Nanobody design review: ribosomal protein S18 acetylase RimI-like enzyme

The target is a ribosomal protein S18 acetylase RimI-like enzyme from Pseudomonadota.

Target sequence: MSPAIEQQIEISSDKIQLDITLIHQFLSNSYWAKGIDLARVEKSIENSLCVGVYLGKQQIGFARLITDYTTFGYLADVFVLPEYRGRGVAKQMIDWLLNQPEVQQLRRIVLATQDAHALYRPFGFSALGDDDVKKFMQLRPTNGAVNRG

Starting nanobody, numbered sequentially along the chain: QVQLVESGGGLVQAGDSLTLSCAASGRTISTYAMGWFRQHPGKEREFVASISSVTGRRYYADSVKGRFTISRDDVKNMVYLQMNSLKPEDTAVYYCAAREVAVYNRDPERYDYWGQGTQVTVSS

Backbone model:
Amino acid sequence: MSPAIEQQIEISSDKIQLDITLIHQFLSNSYWAKGIDLARVEKSIENSLCVGVYLGKQQIGFARLITDYTTFGYLADVFVLPEYRGRGVAKQMIDWLLNQPEVQQLRRIVLATQDAHALYRPFGFSALGDDDVKKFMQLRPTNGAVNRG
Amino acid sequence: QVQLVESGGGLVQAGDSLTLSCAASGRTISTYAMGWFRQHPGKEREFVASISSVTGRRYYADSVKGRFTISRDDVKNMVYLQMNSLKPEDTAVYYCAAREVAVYNRDPERYDYWGQGTQVTVSS
């Protein structure tokens, strides 16, 4: 790949272009969605705003925003294929997503990440302060792992 | 507290080029969402262009795509709008705008800082 990969990639929210097999394979092996089945991936895509990053016909990145298009979003399943990492692709994808008109109405976008905080900080994401942490509660209706049924 | 001052407007002929400048002072703009809006006589402000402070990616209204180019110089704390192939329909007051957050928005009501505007008039 050349140093000008950002000039060669295309970014789109068209779900028809998504490589579902690629997305499923990546997510089922990820630490946050290990073992997720195809049907759950398809349903999650159907009910979210999704972004694909393409180099020619090959999908090389993905992001999913769970949103009502007006108040709130949860940014999930962000990945770039290993061979394309370190080249700014994820930053390009996140920048593109946050500049979409349907995203710009949201009052709050949240995400959870184990190790990618530095990717999100330039876009204005910050770790929750003590007061904000106290305002968030969660329920784990399954045993915390990706549920296969 | 950011102050924005536009310059470079004027009267030009259709087909001409013009470069608008936006000088920011008070704080650096390196993390601010920056862009240009315009207001036609008797109409609401409309989005023209923006440039990401994170990636340098540029976003344009359909009506100016291919003719206008936005750029920024964070060292000089400046934002520019190069306007080529100007049309009478481009006649408007052009505003530089900023938000304190990094994500740009096409809705002018989301912006906290505005310049006073610079008039661009394109005669046929």

All structures and binding changes here are computed predictions, not measurements.

The first mutant pairs R57I with R106T. The binder's R57, in CDR2, hydrogen-bonds to target Q92, while its R106, in CDR3, rests against target P101 and bonds through its backbone to target Q104. Checked in silico, the pair looks like a downgrade, and the starting design remains the reference. The mutant has no reliable pose. Isoleucine cannot make R57's side-chain bond, but the two edits cannot be judged separately.

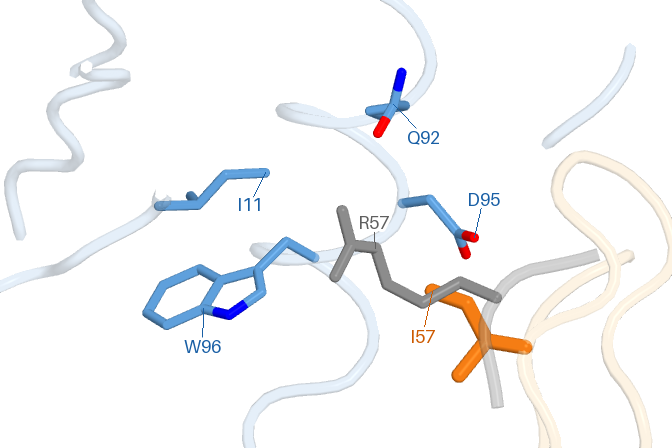
R57I near target I11, Q92, D95 and W96, with the old side chain gray, the new one orange and target residues blue. Dashes in these pictures mark polar contacts in a single prediction; only those that persist from model to model count as bonds in the text.

Y59Q changes a CDR2 tyrosine that hydrogen-bonds to target D95 and lies against N99. As a result, predicted affinity is lost. No dependable pose emerges. Glutamine can also hydrogen-bond, so the tyrosine's rigid ring and reach probably matter.

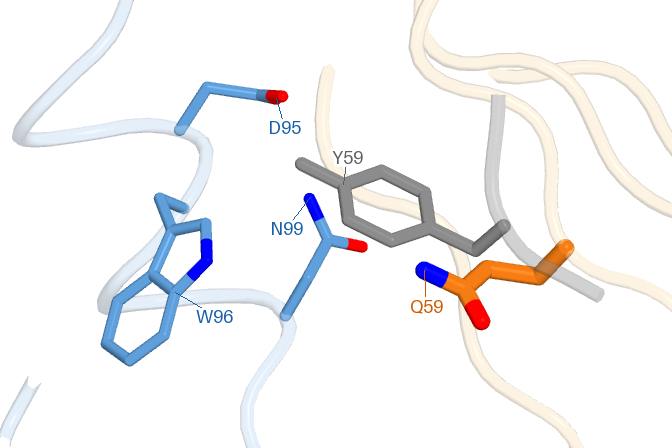
Y59Q with target D95, W96 and N99.

R58T replaces a CDR2 arginine that has no consistent contact with the target. Carrying it, the modelled complex appears less stable than the reference. Its placement is uncertain, and the contacts do not explain the loss.

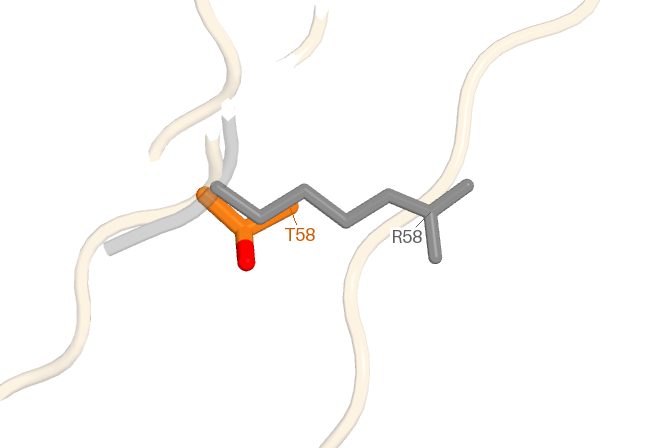
R58T, with no target residue close enough to draw.

A102G removes the methyl group from a CDR3 alanine that only grazes target P122 and F123. Checked in silico, it looks like a large upgrade, and it becomes the reference. The glycine just brushes F123, but in CDR2, R57 now packs against target D95 and Y59 gains a hydrogen bond to that residue's backbone. A smaller, more flexible residue may let the nanobody settle closer to the helix carrying D95.

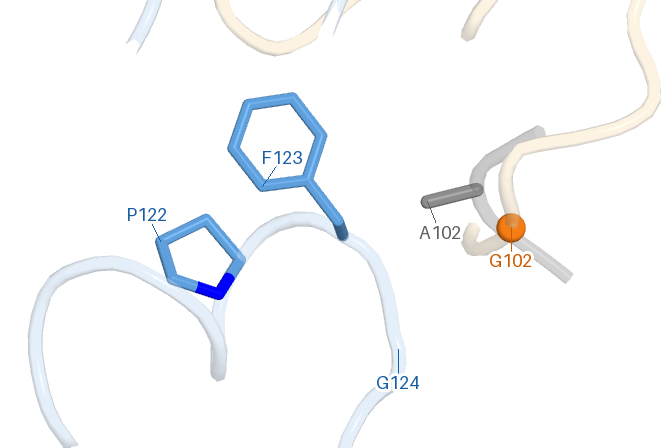
A102G with target P122, F123 and G124.

R106Y replaces the arginine that, in the new reference, packs against target P101 and Q104 and makes a backbone bond to Q104. Affinity toward the target is predicted to fall. Tyrosine keeps the bond and the P101 contact but loses the packing on Q104, which may account for the decline in this setting.

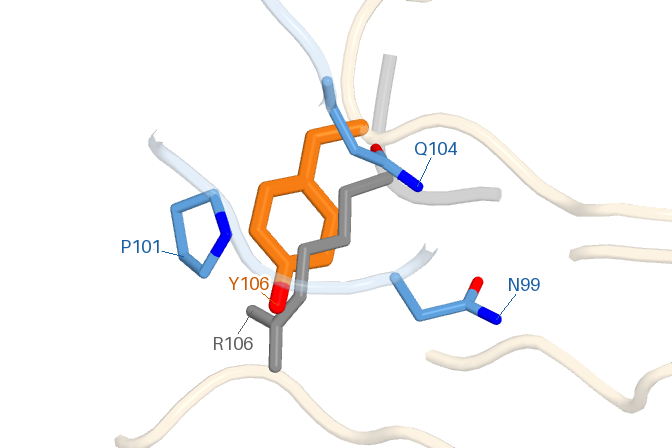
R106Y with target N99, P101 and Q104.

R57Y puts a ring in place of the arginine that bonds to target Q92 and lies along Q92 and D95. With it, the modelled complex appears far less stable than the reference. It cannot be placed with confidence. Arginine's flexible chain and positive charge plausibly suit this polar, acidic patch better than a stiff, neutral ring.

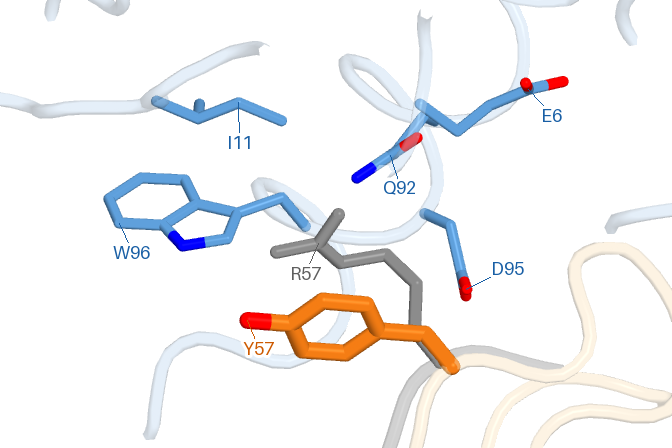
R57Y with target E6, I11, Q92, D95 and W96.

T55V swaps a hydroxyl for a methyl in CDR2, where the threonine nestles against target K91, Q92 and D95 and hydrogen-bonds to D95. In silico, this looks like a large downgrade. No reliable pose results. Valine has nearly the same shape, so the missing hydrogen bond is the likely cost.

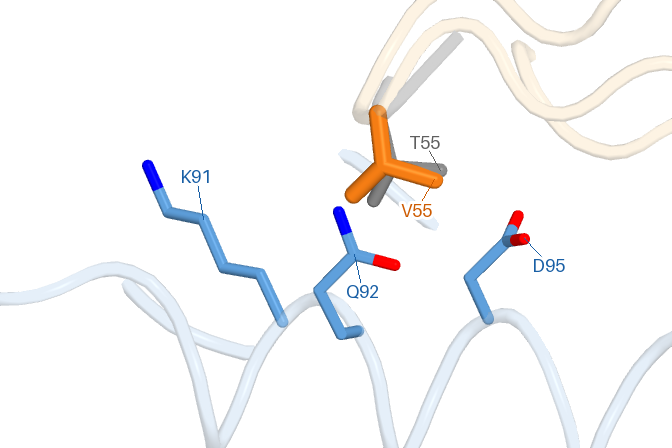
T55V with target K91, Q92 and D95.

The next mutant combines R57A and V103P. The binder's R57 engages target Q92 and D95, and its V103, in CDR3, packs against the hydrophobic L98 and F123. Together the edits cause a large loss of predicted affinity. The binding geometry is unresolved. Alanine gives up arginine's reach and proline constrains the loop, so either could be responsible.

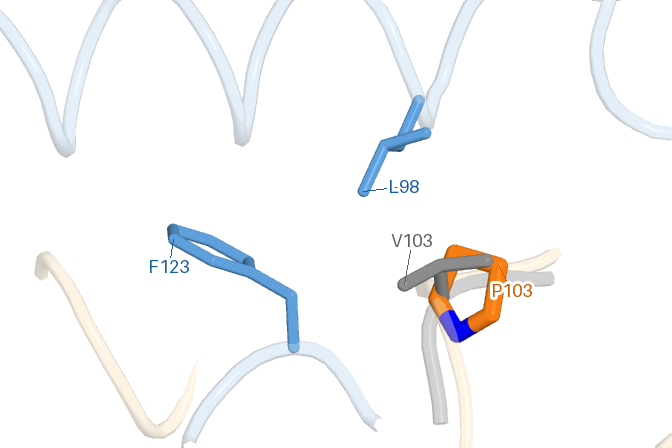
V103P with target L98 and F123.

T55S trims the methyl group from the threonine that sits against target K91, Q92 and D95 and bonds to D95. Carrying it, the predicted complex appears much less stable than the reference. There is no trustworthy pose, although the hydroxyl remains. Taken with valine, this suggests that the site needs both the hydroxyl and the methyl, which may fill space and orient the bond.

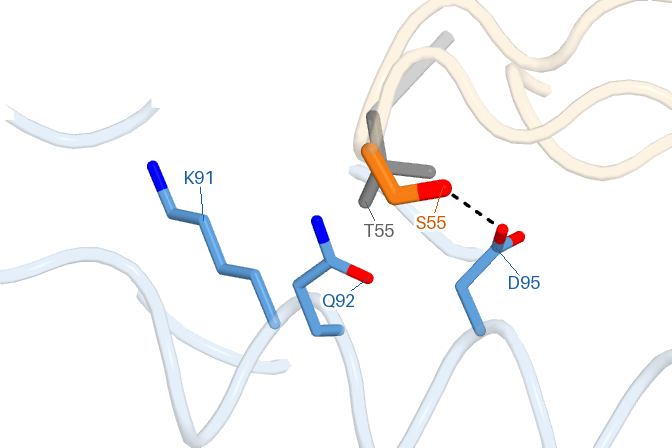
T55S with target K91, Q92 and D95.

T55F brings an aromatic ring to that same contact with target K91, Q92 and D95. Checked in silico, it looks like a steep downgrade. The mutant finds no convincing placement. Phenylalanine lacks the hydroxyl and is probably too bulky so close to the helix.

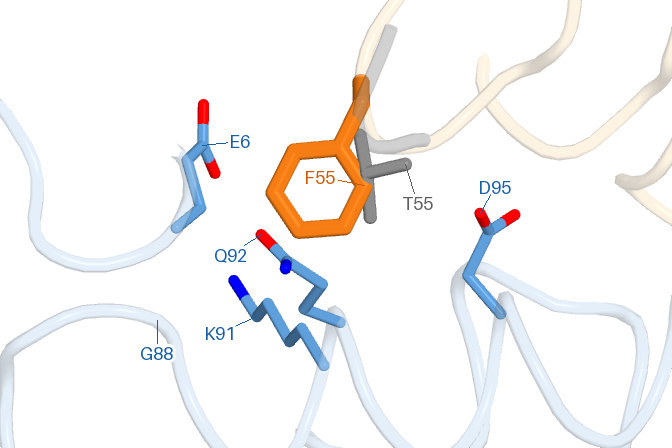
T55F with target E6, G88, K91, Q92 and D95.

Y104L edits the binder's CDR3 tyrosine, which leans on the target's Q104. As a result, predicted affinity drops. Leucine hardly reaches Q104, so it seems to give up the ring's packing without offering a polar contact in return.

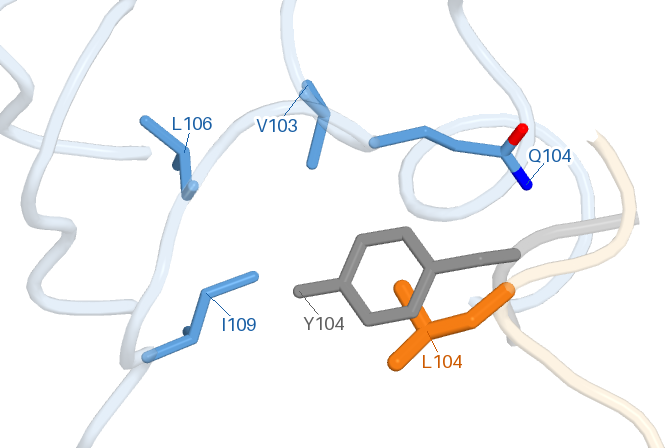
Binder edit Y104L with target V103, Q104, L106 and I109.

Y59W enlarges a tyrosine that now hydrogen-bonds to target D95 and to the backbone of D95 and W96, while packing against W96 and N99. With this edit, the modelled complex appears far less stable than the reference. Its pose is uncertain. Since neither glutamine nor tryptophan substitutes, the site probably depends on a hydroxyl held in place by a single ring.

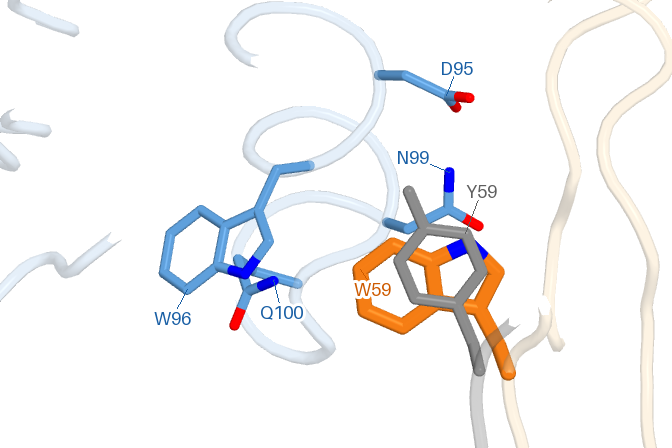
Y59W with target D95, W96, N99 and Q100.

R106W replaces the arginine lying against target P101 and Q104, with its backbone bond to Q104. In silico, it looks like a major downgrade. No dependable pose is found. Rings often pack well on proline, but the broad indole may not fit here.

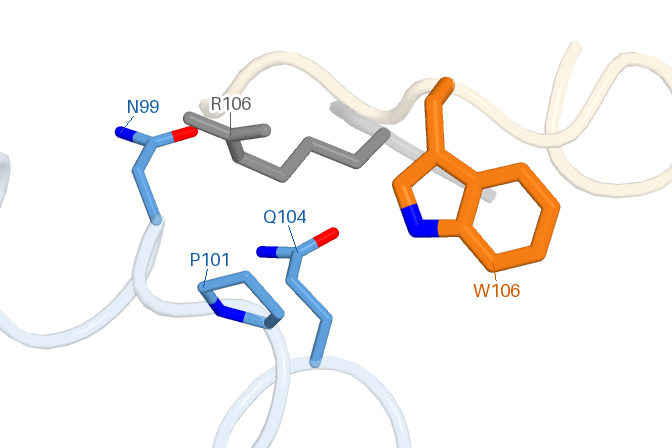
R106W with target N99, P101 and Q104.

T55A and R57Q together alter the binder residues that hydrogen-bond to target D95 and Q92, respectively, and pack along their helix. Much predicted affinity is lost. The mutant cannot be placed reliably. Alanine drops the hydroxyl and glutamine drops the charge, in line with earlier losses at both positions, though their shares are unknown.

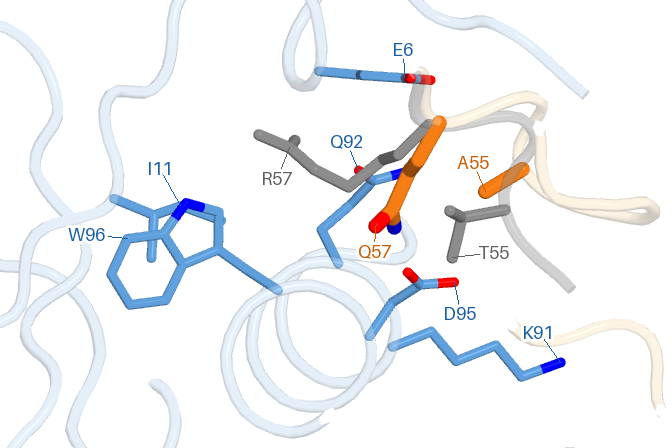
T55A and R57Q laid onto the earlier design's pose, with target E6, I11, K91, Q92, D95 and W96.

Y104T puts a small polar residue in place of the binder tyrosine resting on target Q104. Carrying it, the modelled complex appears more stable than the reference, and this mutant takes over that role. Threonine hydrogen-bonds to target N99 and makes a backbone bond to Q104. The binder's V101 also meets target G124, and its G102 forms a backbone-to-backbone bond with target P122. Unlike leucine, threonine offers a hydroxyl, which likely helps seat the loop.

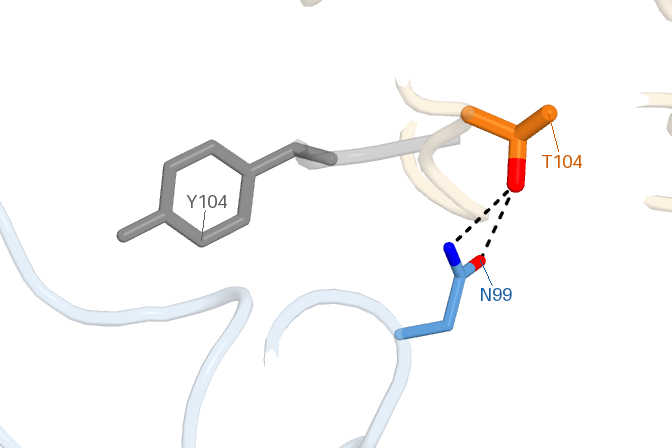
Y104T with target N99, the old binder laid onto the new pose.

A33N is paired with R106Y. The binder's A33, in CDR1, has no lasting target contact, and its R106 now makes only the backbone bond to target Q104. Checked in silico, the pair looks like an upgrade, and both edits enter the reference. N33 also stays off the target, while Y106 keeps the bond and packs against target P101 and Q104. The recent contacts with target G124 and P122, from binder V101 and G102, disappear. R106Y alone was unfavorable before Y104T, so the gain could reflect a reseated loop, an indirect effect of N33, or both.

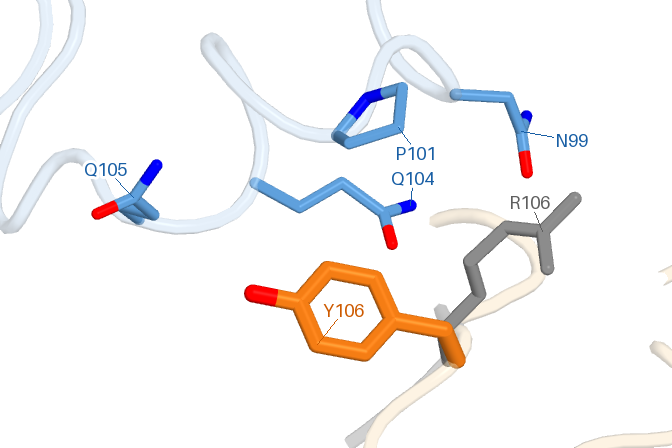
R106Y with target N99, P101, Q104 and Q105.

S52E comes with T104L. The binder's S52, in CDR2, hydrogen-bonds to target D95, and its T104 bonds to target N99 and, through the backbone, Q104. As a result of these edits, predicted affinity falls sharply, and the reference stands. No credible pose remains. Glutamate may repel D95 and leucine cannot make the side-chain bond to N99, but neither effect is isolated.

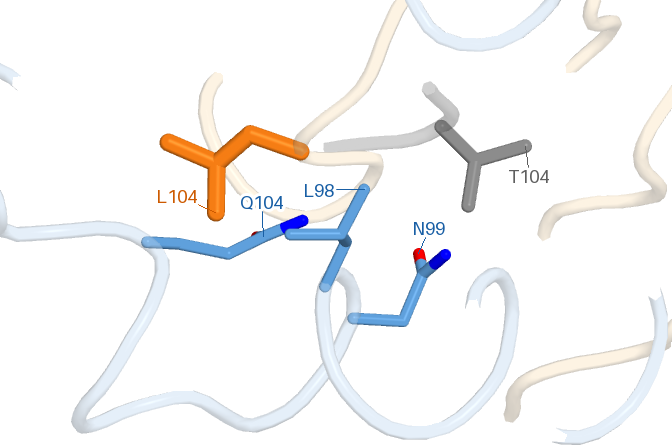
T104L laid onto the earlier design's pose, with target L98, N99 and Q104.

The best design overall carries A33N, A102G, Y104T and R106Y. It is predicted to bind far better than the start, with moderate confidence in its interface.

Final sequence: QVQLVESGGGLVQAGDSLTLSCAASGRTISTYNMGWFRQHPGKEREFVASISSVTGRRYYADSVKGRFTISRDDVKNMVYLQMNSLKPEDTAVYYCAAREVGVTNYDPERYDYWGQGTQVTVSS

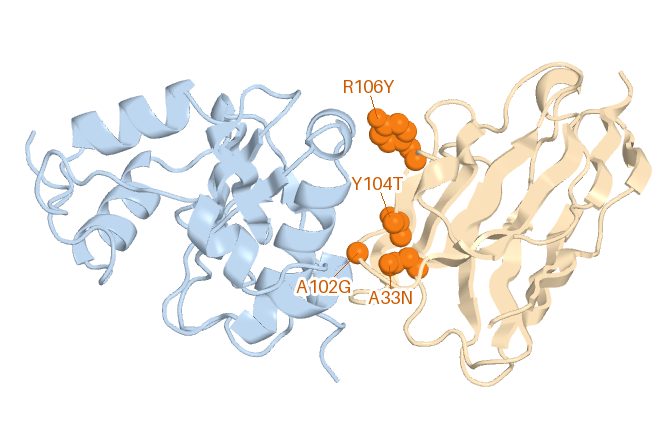
The final complex, with the target pale blue, the binder pale orange and side chains that differ from the start as orange spheres.

The predictions favor a binder whose CDR2 grips the target helix from K91 to N99, with D95 at the center. Binder S52, T55 and Y59 all offer hydroxyls to D95, and R57 bonds to Q92. Keep threonine at 55, arginine at 57 and tyrosine at 59, since even conservative replacements at 55 and 59 are predicted to cost affinity. Binder V54 and V103 supply hydrophobic packing on target L98, P122 and F123, though neither is varied alone.

CDR3 has more room for change. The predictions favor glycine at binder position 102 and a small hydroxyl-bearing residue at 104 that reaches target N99, with N105 resting on target Q104. Tyrosine at 106, against target P101 and Q104, is supported only alongside N33 and T104. Avoid added bulk at 55 and 59, leucine at 104, tryptophan at 106 and, more tentatively, an acidic side chain facing D95. Retain the binder's R58 as well, although it makes no steady contact.